The target is ADP-ribose pyrophosphatase from Clostridiaceae.

Target sequence: MKKISEKTLCKGKWIQLQEITYRGKNNEELKWERIKRTNTTNTVVIVGKLVPSNKYIFIKQYRAAIDKYVIGFPAGLVEGDDIGENALRELEEETGYKGEVKSMSPMLYSNPALLTDKVTLARVDIYEDLMENQIPIQKLEPDEDIQVIALHREELKDFLIKEQASGTAIGMGVWYVFYGLS

Starting minibinder sequence: GMSERERERMIRLIVRYARRLVRYIDDEKIARLRRFLAKASDETIAKMLAELEASMAEQEAQQRQ

Predicted structure:
């Protein structure tokens, strides 16, 4: 199968709905709807770990798309070519922590049935003895509401269950990273 | 450097500003901050306070908008 063409059905400020025409395995023309960002499709998700305590960093953030607070990882759009620099900037803006990139995933697709978004997962160490990490001041936009949460791995499942019982949603990536095979 | 009284005043201000600027800060984080400051040089304490005072002014300007 192979893509033939694409057209935009409608376009908002941040996203566009597209129709893909593609060749089926029997040479028929088929159609599929997708969502594409208007600017960039590259994103980064940050799995941050405090060193030496080994607590992991999560955020609780309001997501208008589902009208709920969501437990997830710090994340953002990638601007320019340096994914690592973008990861560290997003981490600092959303959590106040300065970190060091330890590894990055290959380029991933989060929901390729619907979205063109590409995701890189950045594994980041956050050194607790760094002066700037003693007082981690967020740099949020006025329309952002982000709570920073640090948890030991052993505390996470019970925390997520309690949050969900109170109406908070759980980001799928959090479950995949820590419980995908267990 | 600074006198012991002046150092203590600066540490109290740092802790006060941290409570205002760091959302969802808890007693464990404050205790860790106090342990860090107990071992820090006078230069580090003065630098941290200056940076916090700048952050306080920036936050106040944003709230007036």
């Amino acid at each position: 199968m192979k893509k033939i063409s694409e057209k935009t059905l409608c376009k908002g400020k941040w996203i566009q709905l597209q129709e893909i025409t593609y060749r089926g395995k029997n040479n028929e023309e088929l159609k599929w709807e997708r969502i594409k960002r208007t600017n960039t499709t590259n994103t980064v998700v940050i799995v941050g770990k405090l060193v030496p305590s080994n607590k992991y960093i999560f955020i609780k953030q309001y997501r208008a798309a589902i009208d709920k607070y969501v437990i997830g990882f710090p994340a953002g759009l990638v601007e320019g070519d340096d994914i690592g620099e973008n990861a560290l900037r997003e981490l600092e803006e959303e959590t106040g922590y300065k970190g060091e990139v330890k590894s990055m995933s290959p380029m991933l697709y989060s929901n390729p049935a619907l979205l063109t978004d590409k995701v890189t997962l950045a594994r980041v160490d956050i050194y607790e003895d760094l002066m700037e990490n003693q007082i981690p001041i967020q740099k949020l936009e006025p329309d952002e509401d982000i709570q920073v949460i640090a948890l030991h791995r052993e505390e996470l499942k019970d925390f997520l269950i309690k949050e969900q019982a109170s109406g908070t949603a759980i980001g799928m990536g959090v479950w995949y990273v820590f419980y995908g095979l267990s | 450097g600074m006198s012991e009284r002046e150092r203590e005043r600066m540490i109290r201000l740092i802790v006060r500003y941290a409570r205002r600027l760091v959302r969802y800060i808890d007693d464990e984080k404050i205790a860790r901050l106090r342990r860090f400051l107990a071992k820090a040089s006078d230069e580090t304490i003065a630098k941290m306070l200056a940076e916090l005072e700048a952050s306080m002014a920036e936050q106040e300007a944003q709230q007036r908008q």

All structures and binding outcomes described here are computational predictions, and none is an experimental measurement.

## Design 1: Thr44→Ile

With Thr44→Ile in the binder's third helix, the modelled complex seems about as tightly bound as before. Both side chains rest against target Met131, so the more hydrophobic one finds no new partner. Elsewhere, binder Arg32 gains a salt bridge to target Glu128, while binder Ala18 loses contact with target Ile135. The starting design stays.

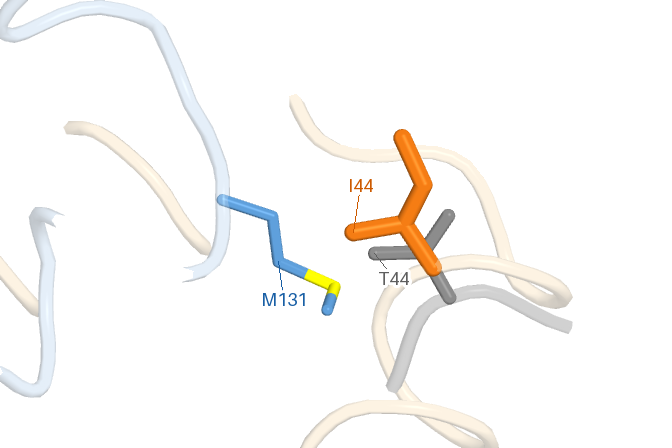
Thr44→Ile beside target Met131, with the old side chain gray, the new one orange and target residues blue. Each close-up shows one of several predicted models, with close polar atoms joined by dashes; the text goes by what most predictions agree on, which may be fewer bonds.

## Design 2: Ala18→Leu

Following Ala18→Leu in the first helix, predicted binding is essentially unaltered. Leucine meets target Ile135, as alanine does. Binder Tyr24 picks up target Asp145 and Ile146, but binder Val22 and Phe36 lose packing, so the added bulk may simply redistribute contacts. Alanine is retained.

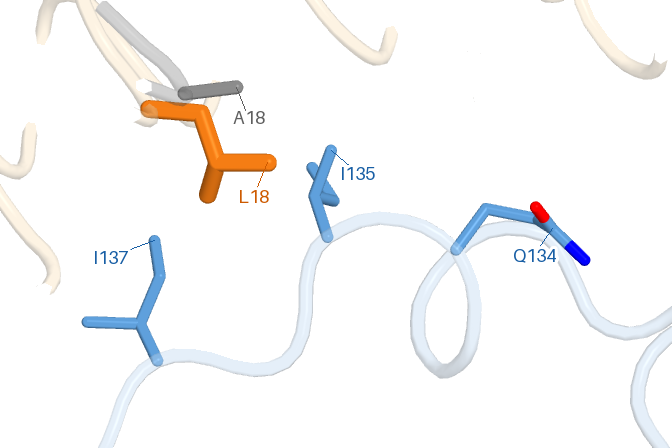
Ala18→Leu with target Gln134, Ile135 and Ile137.

## Design 3: Tyr24→Thr and Thr44→Phe

The predicted grip of the Tyr24→Thr, Thr44→Phe variant is far looser than before. In the starting design, Tyr24 in the binder's loop lies against target Gln147, and Thr44 against target Met131. The variant cannot be placed reliably on the target, and the loss cannot be assigned to either substitution alone. Both are dropped.

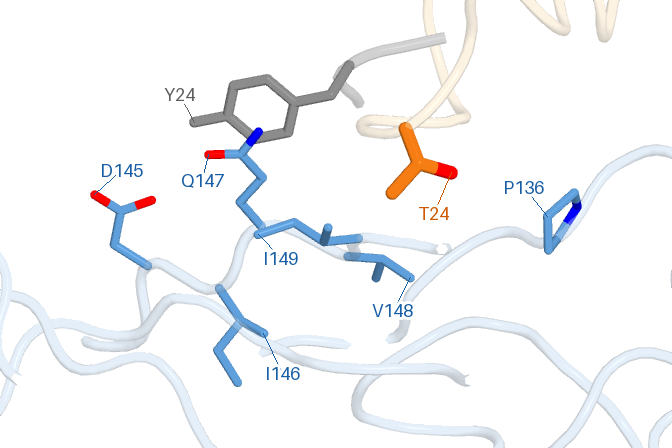
Tyr24→Thr, laid onto the earlier design's pose, with target Pro136 and Asp145 through Ile149.

## Design 4: Leu33→Ala and Phe36→Arg

With Leu33→Ala and Phe36→Arg in the second helix, the modelled complex seems more loosely bound. The original leucine touches target Ile135, and the phenylalanine covers target Met131 and Gln134. Loss of nonpolar surface is a plausible cause, although the variant's binding geometry is uncertain and the two effects cannot be separated. Neither substitution is kept.

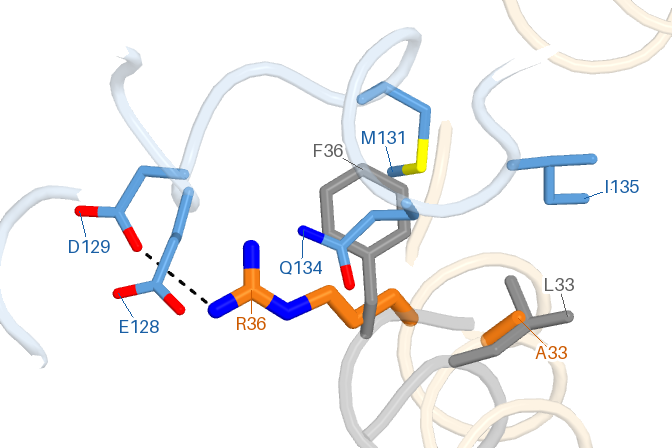
Leu33→Ala and Phe36→Arg with target Met131, Gln134, Ile135 and their neighbours.

## Design 5: Thr44→Gln and Glu51→Thr

Following Thr44→Gln and Glu51→Thr in the third helix, predicted binding is enhanced. Gln44 preserves the contact with target Met131, while position 51 goes from grazing that methionine to grazing target Ile135. Binder Arg32 gains its salt bridge and Ala18 loses its contact, just as in design 1, where they bring no benefit. The contacts therefore leave the gain unexplained. This double variant becomes the best design so far.

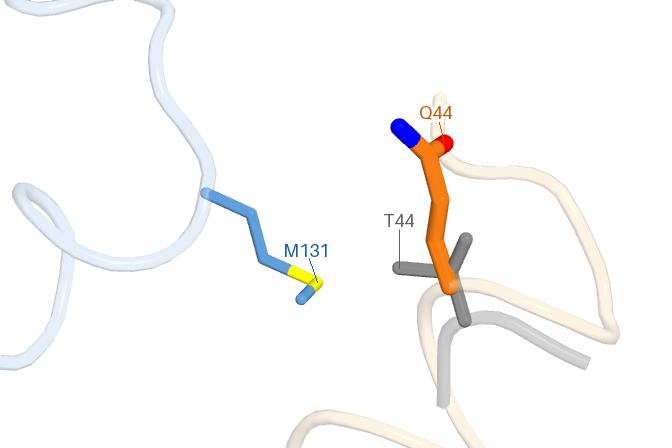
Thr44→Gln beside target Met131.

## Design 6: Tyr24→Glu

The Tyr24→Glu variant's computed grip is about as tight as before. Glutamate takes over the ring's packing against target Gln147, and binder Arg23 adds a hydrogen bond to the backbone of target Ile146. An aromatic ring appears dispensable for this loop contact, but with no gain, tyrosine stays.

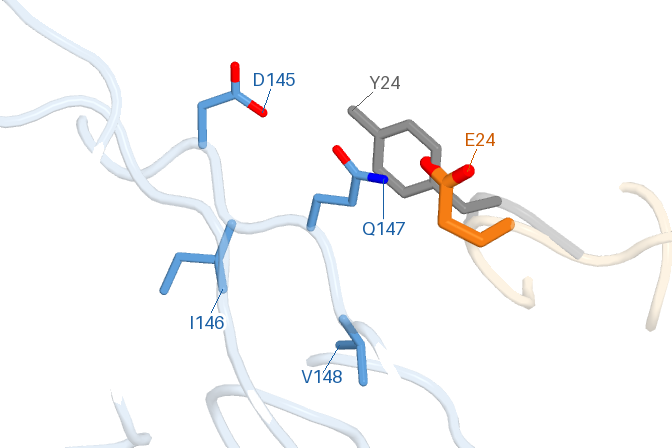
Tyr24→Glu with target Asp145 through Val148.

## Design 7: Leu52→Ala

With Leu52→Ala in the third helix, the modelled complex seems more tightly bound. Leucine touches target Ile135, whereas alanine has no lasting partner. However, binder Ala18 regains target Ile135, and binder Lys29 now lies against target Pro136 and hydrogen-bonds to the backbone of target Asn133. Removing bulk may let the other helices settle closer. Ala52 is carried forward.

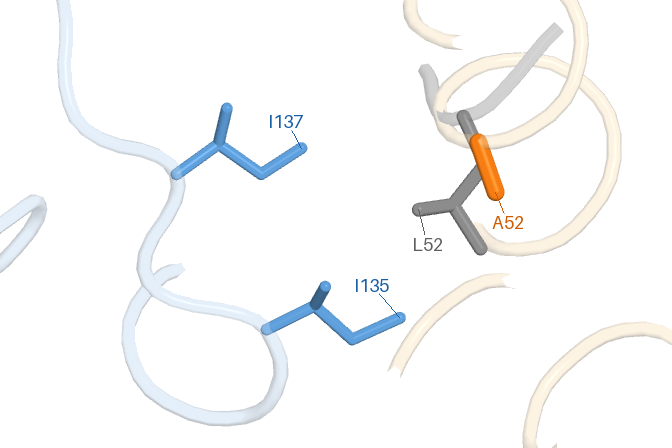
Leu52→Ala with target Ile135 and Ile137.

## Design 8: Tyr24→Gln and Met48→Tyr

Following Tyr24→Gln and Met48→Tyr, predicted binding is greatly reduced. Beforehand, Tyr24 touches target Gln147, and Met48 in the third helix sits by target Met131 and Gln134. A rigid ring might fit poorly where flexible methionine lies, but no dependable structure emerges and neither substitution is tested alone. Both are discarded.

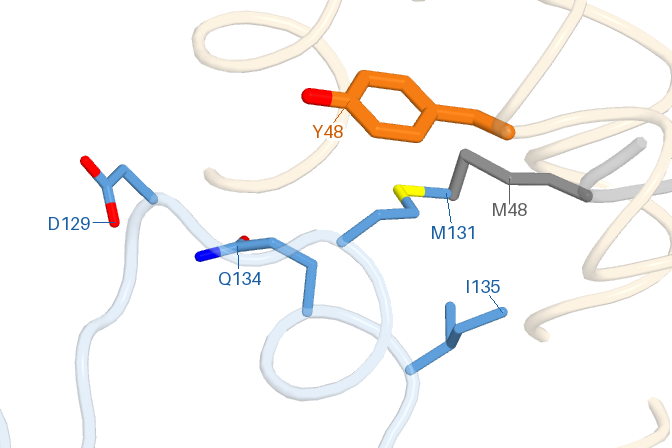
Met48→Tyr with target Asp129, Met131, Gln134 and Ile135.

## Design 9: Phe36→Ser

The Phe36→Ser variant's predicted grip is far looser. Serine still touches target Met131 and forms a hydrogen bond to target Gln134, but the binder shifts. Its Ser55 reaches target Ile137, while its Glu28 loses a salt bridge to target Lys55 and its Lys29 leaves target Asn133 and Pro136. The broad ring probably seats the second helix in a way that a small polar group cannot. Phe36 stays.

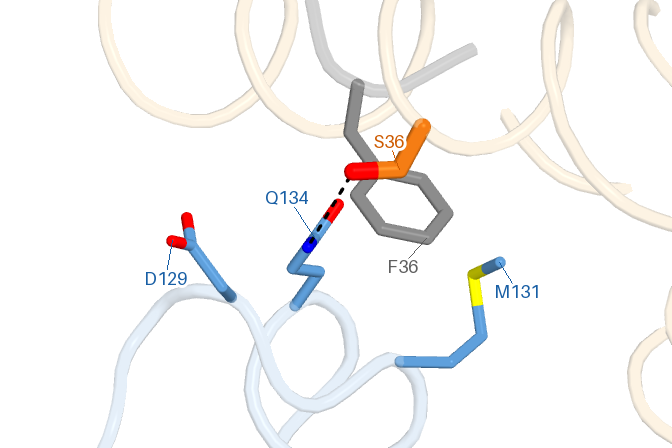
Phe36→Ser with target Asp129, Met131 and Gln134.

## Design 10: Leu33→Phe

With Leu33→Phe, the modelled complex seems much more loosely bound. In the best design so far, this second-helix leucine only brushes target Gln134 and Ile135. Light contact need not mean spare room, and the ring may crowd the site, although the variant's placement is too uncertain to show this. Leucine is retained.

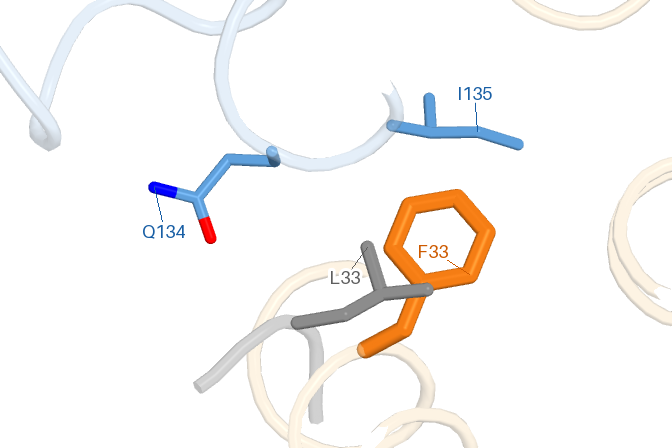
Leu33→Phe with target Gln134 and Ile135.

## Design 11: Tyr24→Thr

Following Tyr24→Thr alone, predicted binding is reduced. The loop residue trades target Gln147 for Val148, and binder Lys29 loses its hold on target Asn133 and Pro136. Since glutamate is tolerated in design 6, threonine's short, branched shape is a likelier cause than the missing ring. The substitution is dropped.

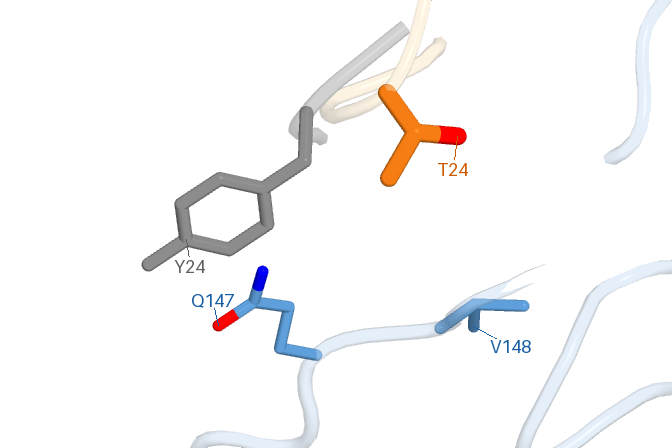
Tyr24→Thr with target Gln147 and Val148.

## Design 12: Lys29→Met

The Lys29→Met variant's computed grip is tighter than before. In the second helix, methionine gives up lysine's hydrogen bond to target Asn133 but stays against target Pro136, whose nonpolar ring may prefer an uncharged neighbour. Binder Tyr24 also moves from target Gln147 to Gln138 and Val148 and hydrogen-bonds to the backbone of target Thr95, which may contribute. Met29 joins the best design so far.

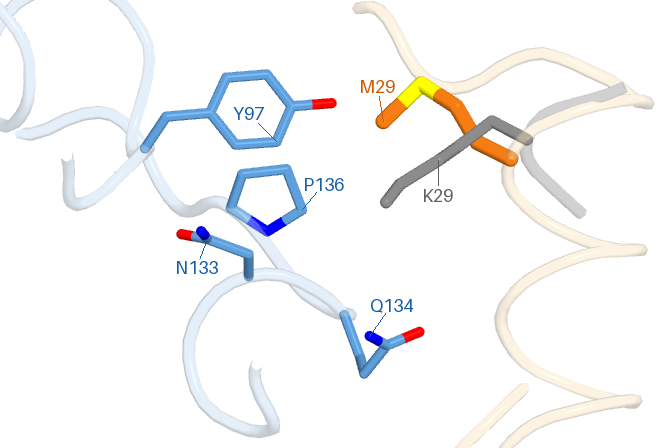
Lys29→Met with target Tyr97, Asn133, Gln134 and Pro136.

## Design 13: Val22→Phe

With Val22→Phe in the binder's loop, the modelled complex seems far more loosely bound. Valine fits against target Ile135 and Pro136. Phenylalanine keeps the proline but leaves the isoleucine for target Tyr97 and Val148. Binder Tyr24 loses target Thr95 and Gln138, and binder Met29 loses target Pro136, suggesting that the ring displaces its neighbours. Valine stays.

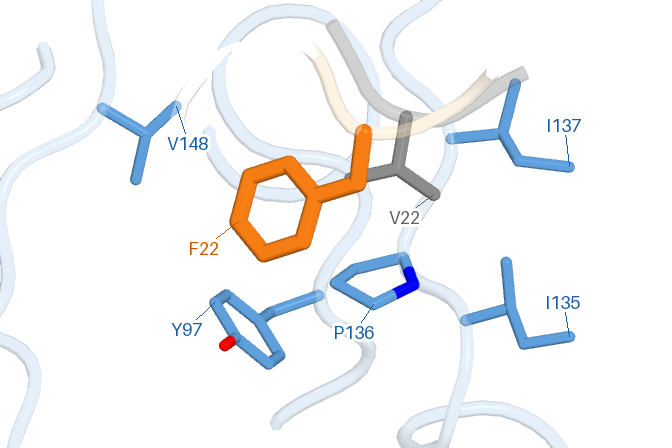
Val22→Phe with target Tyr97, Ile135, Pro136, Ile137 and Val148.

## Design 14: Lys47→Ile

Following Lys47→Ile in the third helix, predicted binding is little changed. Lysine lies along target Met131, which the shorter isoleucine scarcely reaches, so this contact seems to contribute little. Lysine is retained.

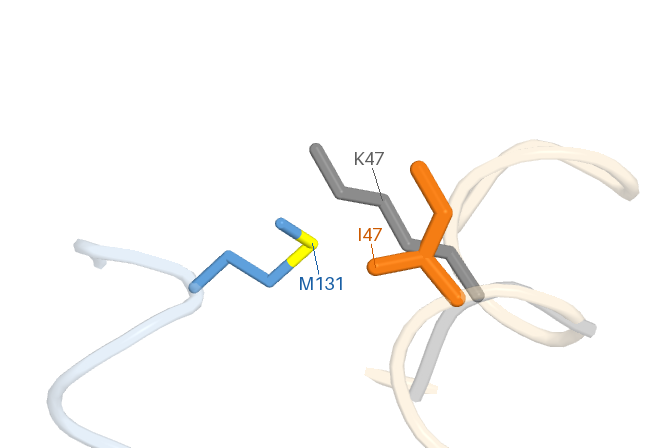
Lys47→Ile beside target Met131.

## Design 15: Leu33→Trp

The Leu33→Trp variant's predicted grip is much looser. Tryptophan makes fuller contact with target Ile135 than leucine does, but the binder moves. Its Ala18 and Val22 slide from target Ile135 to Ile137, and Val22 also leaves target Pro136. A new backbone hydrogen bond between binder Arg23 and target Gln138 does not appear to compensate. As with phenylalanine, excess bulk is the likely problem, and leucine stays.

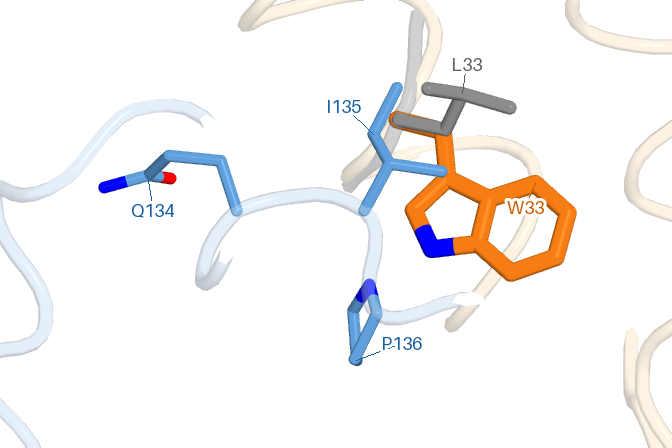
Leu33→Trp, with the old binder laid onto the new pose, beside target Gln134, Ile135 and Pro136.

## Design 16: Glu28→Lys

With Glu28→Lys in the second helix, the modelled complex seems more loosely bound. The salt bridge to target Lys55 gives way to neighbouring positive charges, which presumably repel. Binder Tyr24 also abandons target Thr95, Gln138 and Val148 for Asp145 and Gln147. Glutamate is retained.

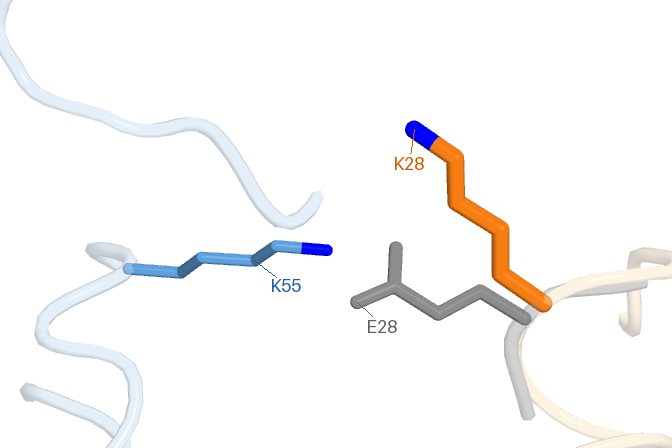
Glu28→Lys beside target Lys55.

## Design 17: Lys47→Arg

Following Lys47→Arg, predicted binding is essentially unaltered. Both side chains are long and positively charged, and both rest on target Met131. The substitution is not adopted.

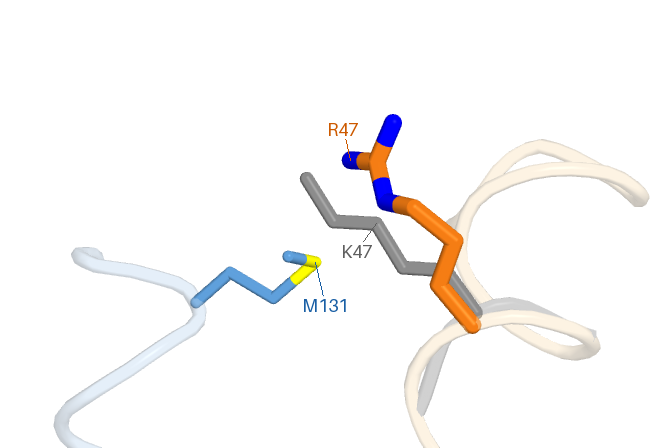
Lys47→Arg beside target Met131.

## Design 18: Glu28→Asp

The Glu28→Asp variant's computed grip is not appreciably tighter or looser. Aspartate maintains the salt bridge to target Lys55 despite its shorter reach. Together with design 16, this suggests that charge matters more here than length. Glutamate stays.

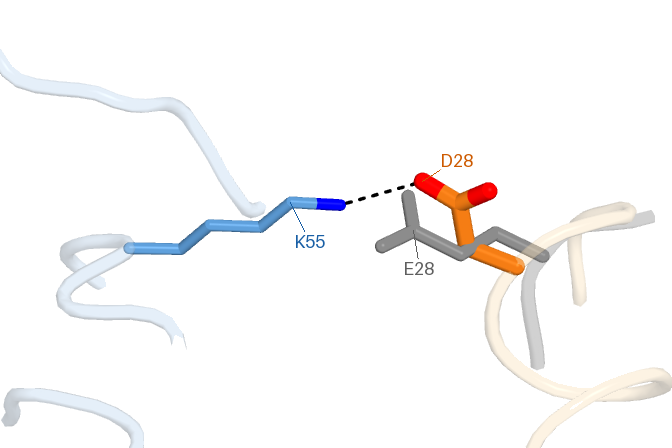
Glu28→Asp beside target Lys55.

## What the predictions favor

The best design overall is design 12, which carries Lys29→Met, Thr44→Gln, Glu51→Thr and Leu52→Ala and is predicted to bind far better than the starting design.

Final sequence: GMSERERERMIRLIVRYARRLVRYIDDEMIARLRRFLAKASDEQIAKMLATAEASMAEQEAQQRQ

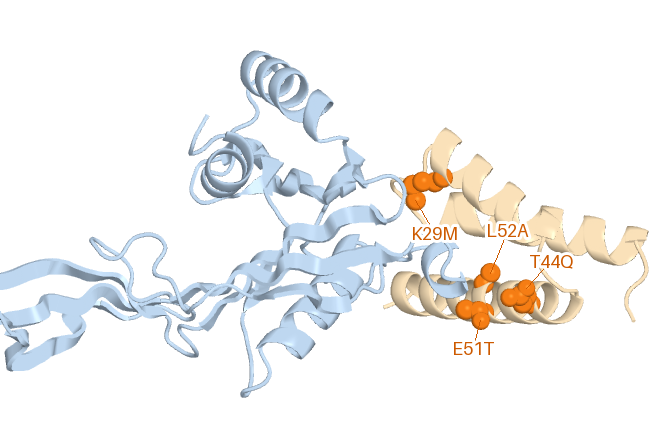
The final complex, with the target pale blue, the binder pale orange and the side chains that differ from the start as orange spheres.

The predictions favor a closely fitted, largely nonpolar surface against the target stretch from Met131 to Ile137. Binder Ala18, Leu21, Val22 and Met29 cover target Ile135 through Ile137, while binder Phe36 and Met48 cover target Met131 and Gln134. The preferred binder side chains are compact valine at 22, methionine over lysine at 29, leucine at 33, a broad ring at 36 and small alanine at 52.

Polar contacts surround this patch. Binder position 28 favors an acid of either length opposite target Lys55. Binder Arg32 pairs with target Glu128 and Tyr97, although it is never varied. Binder Tyr24 reaches the backbone of target Thr95, and glutamate is tolerated in its place in an earlier design. Binder positions 18, 44 and 47 also allow some variation.

The predictions disfavor aromatic bulk at binder positions 22 and 33, serine at 36, threonine at 24 and a positive charge at 28. On this target, a larger side chain can gain contacts of its own while costing its neighbours theirs, so each substitution is best judged by how the whole binder sits.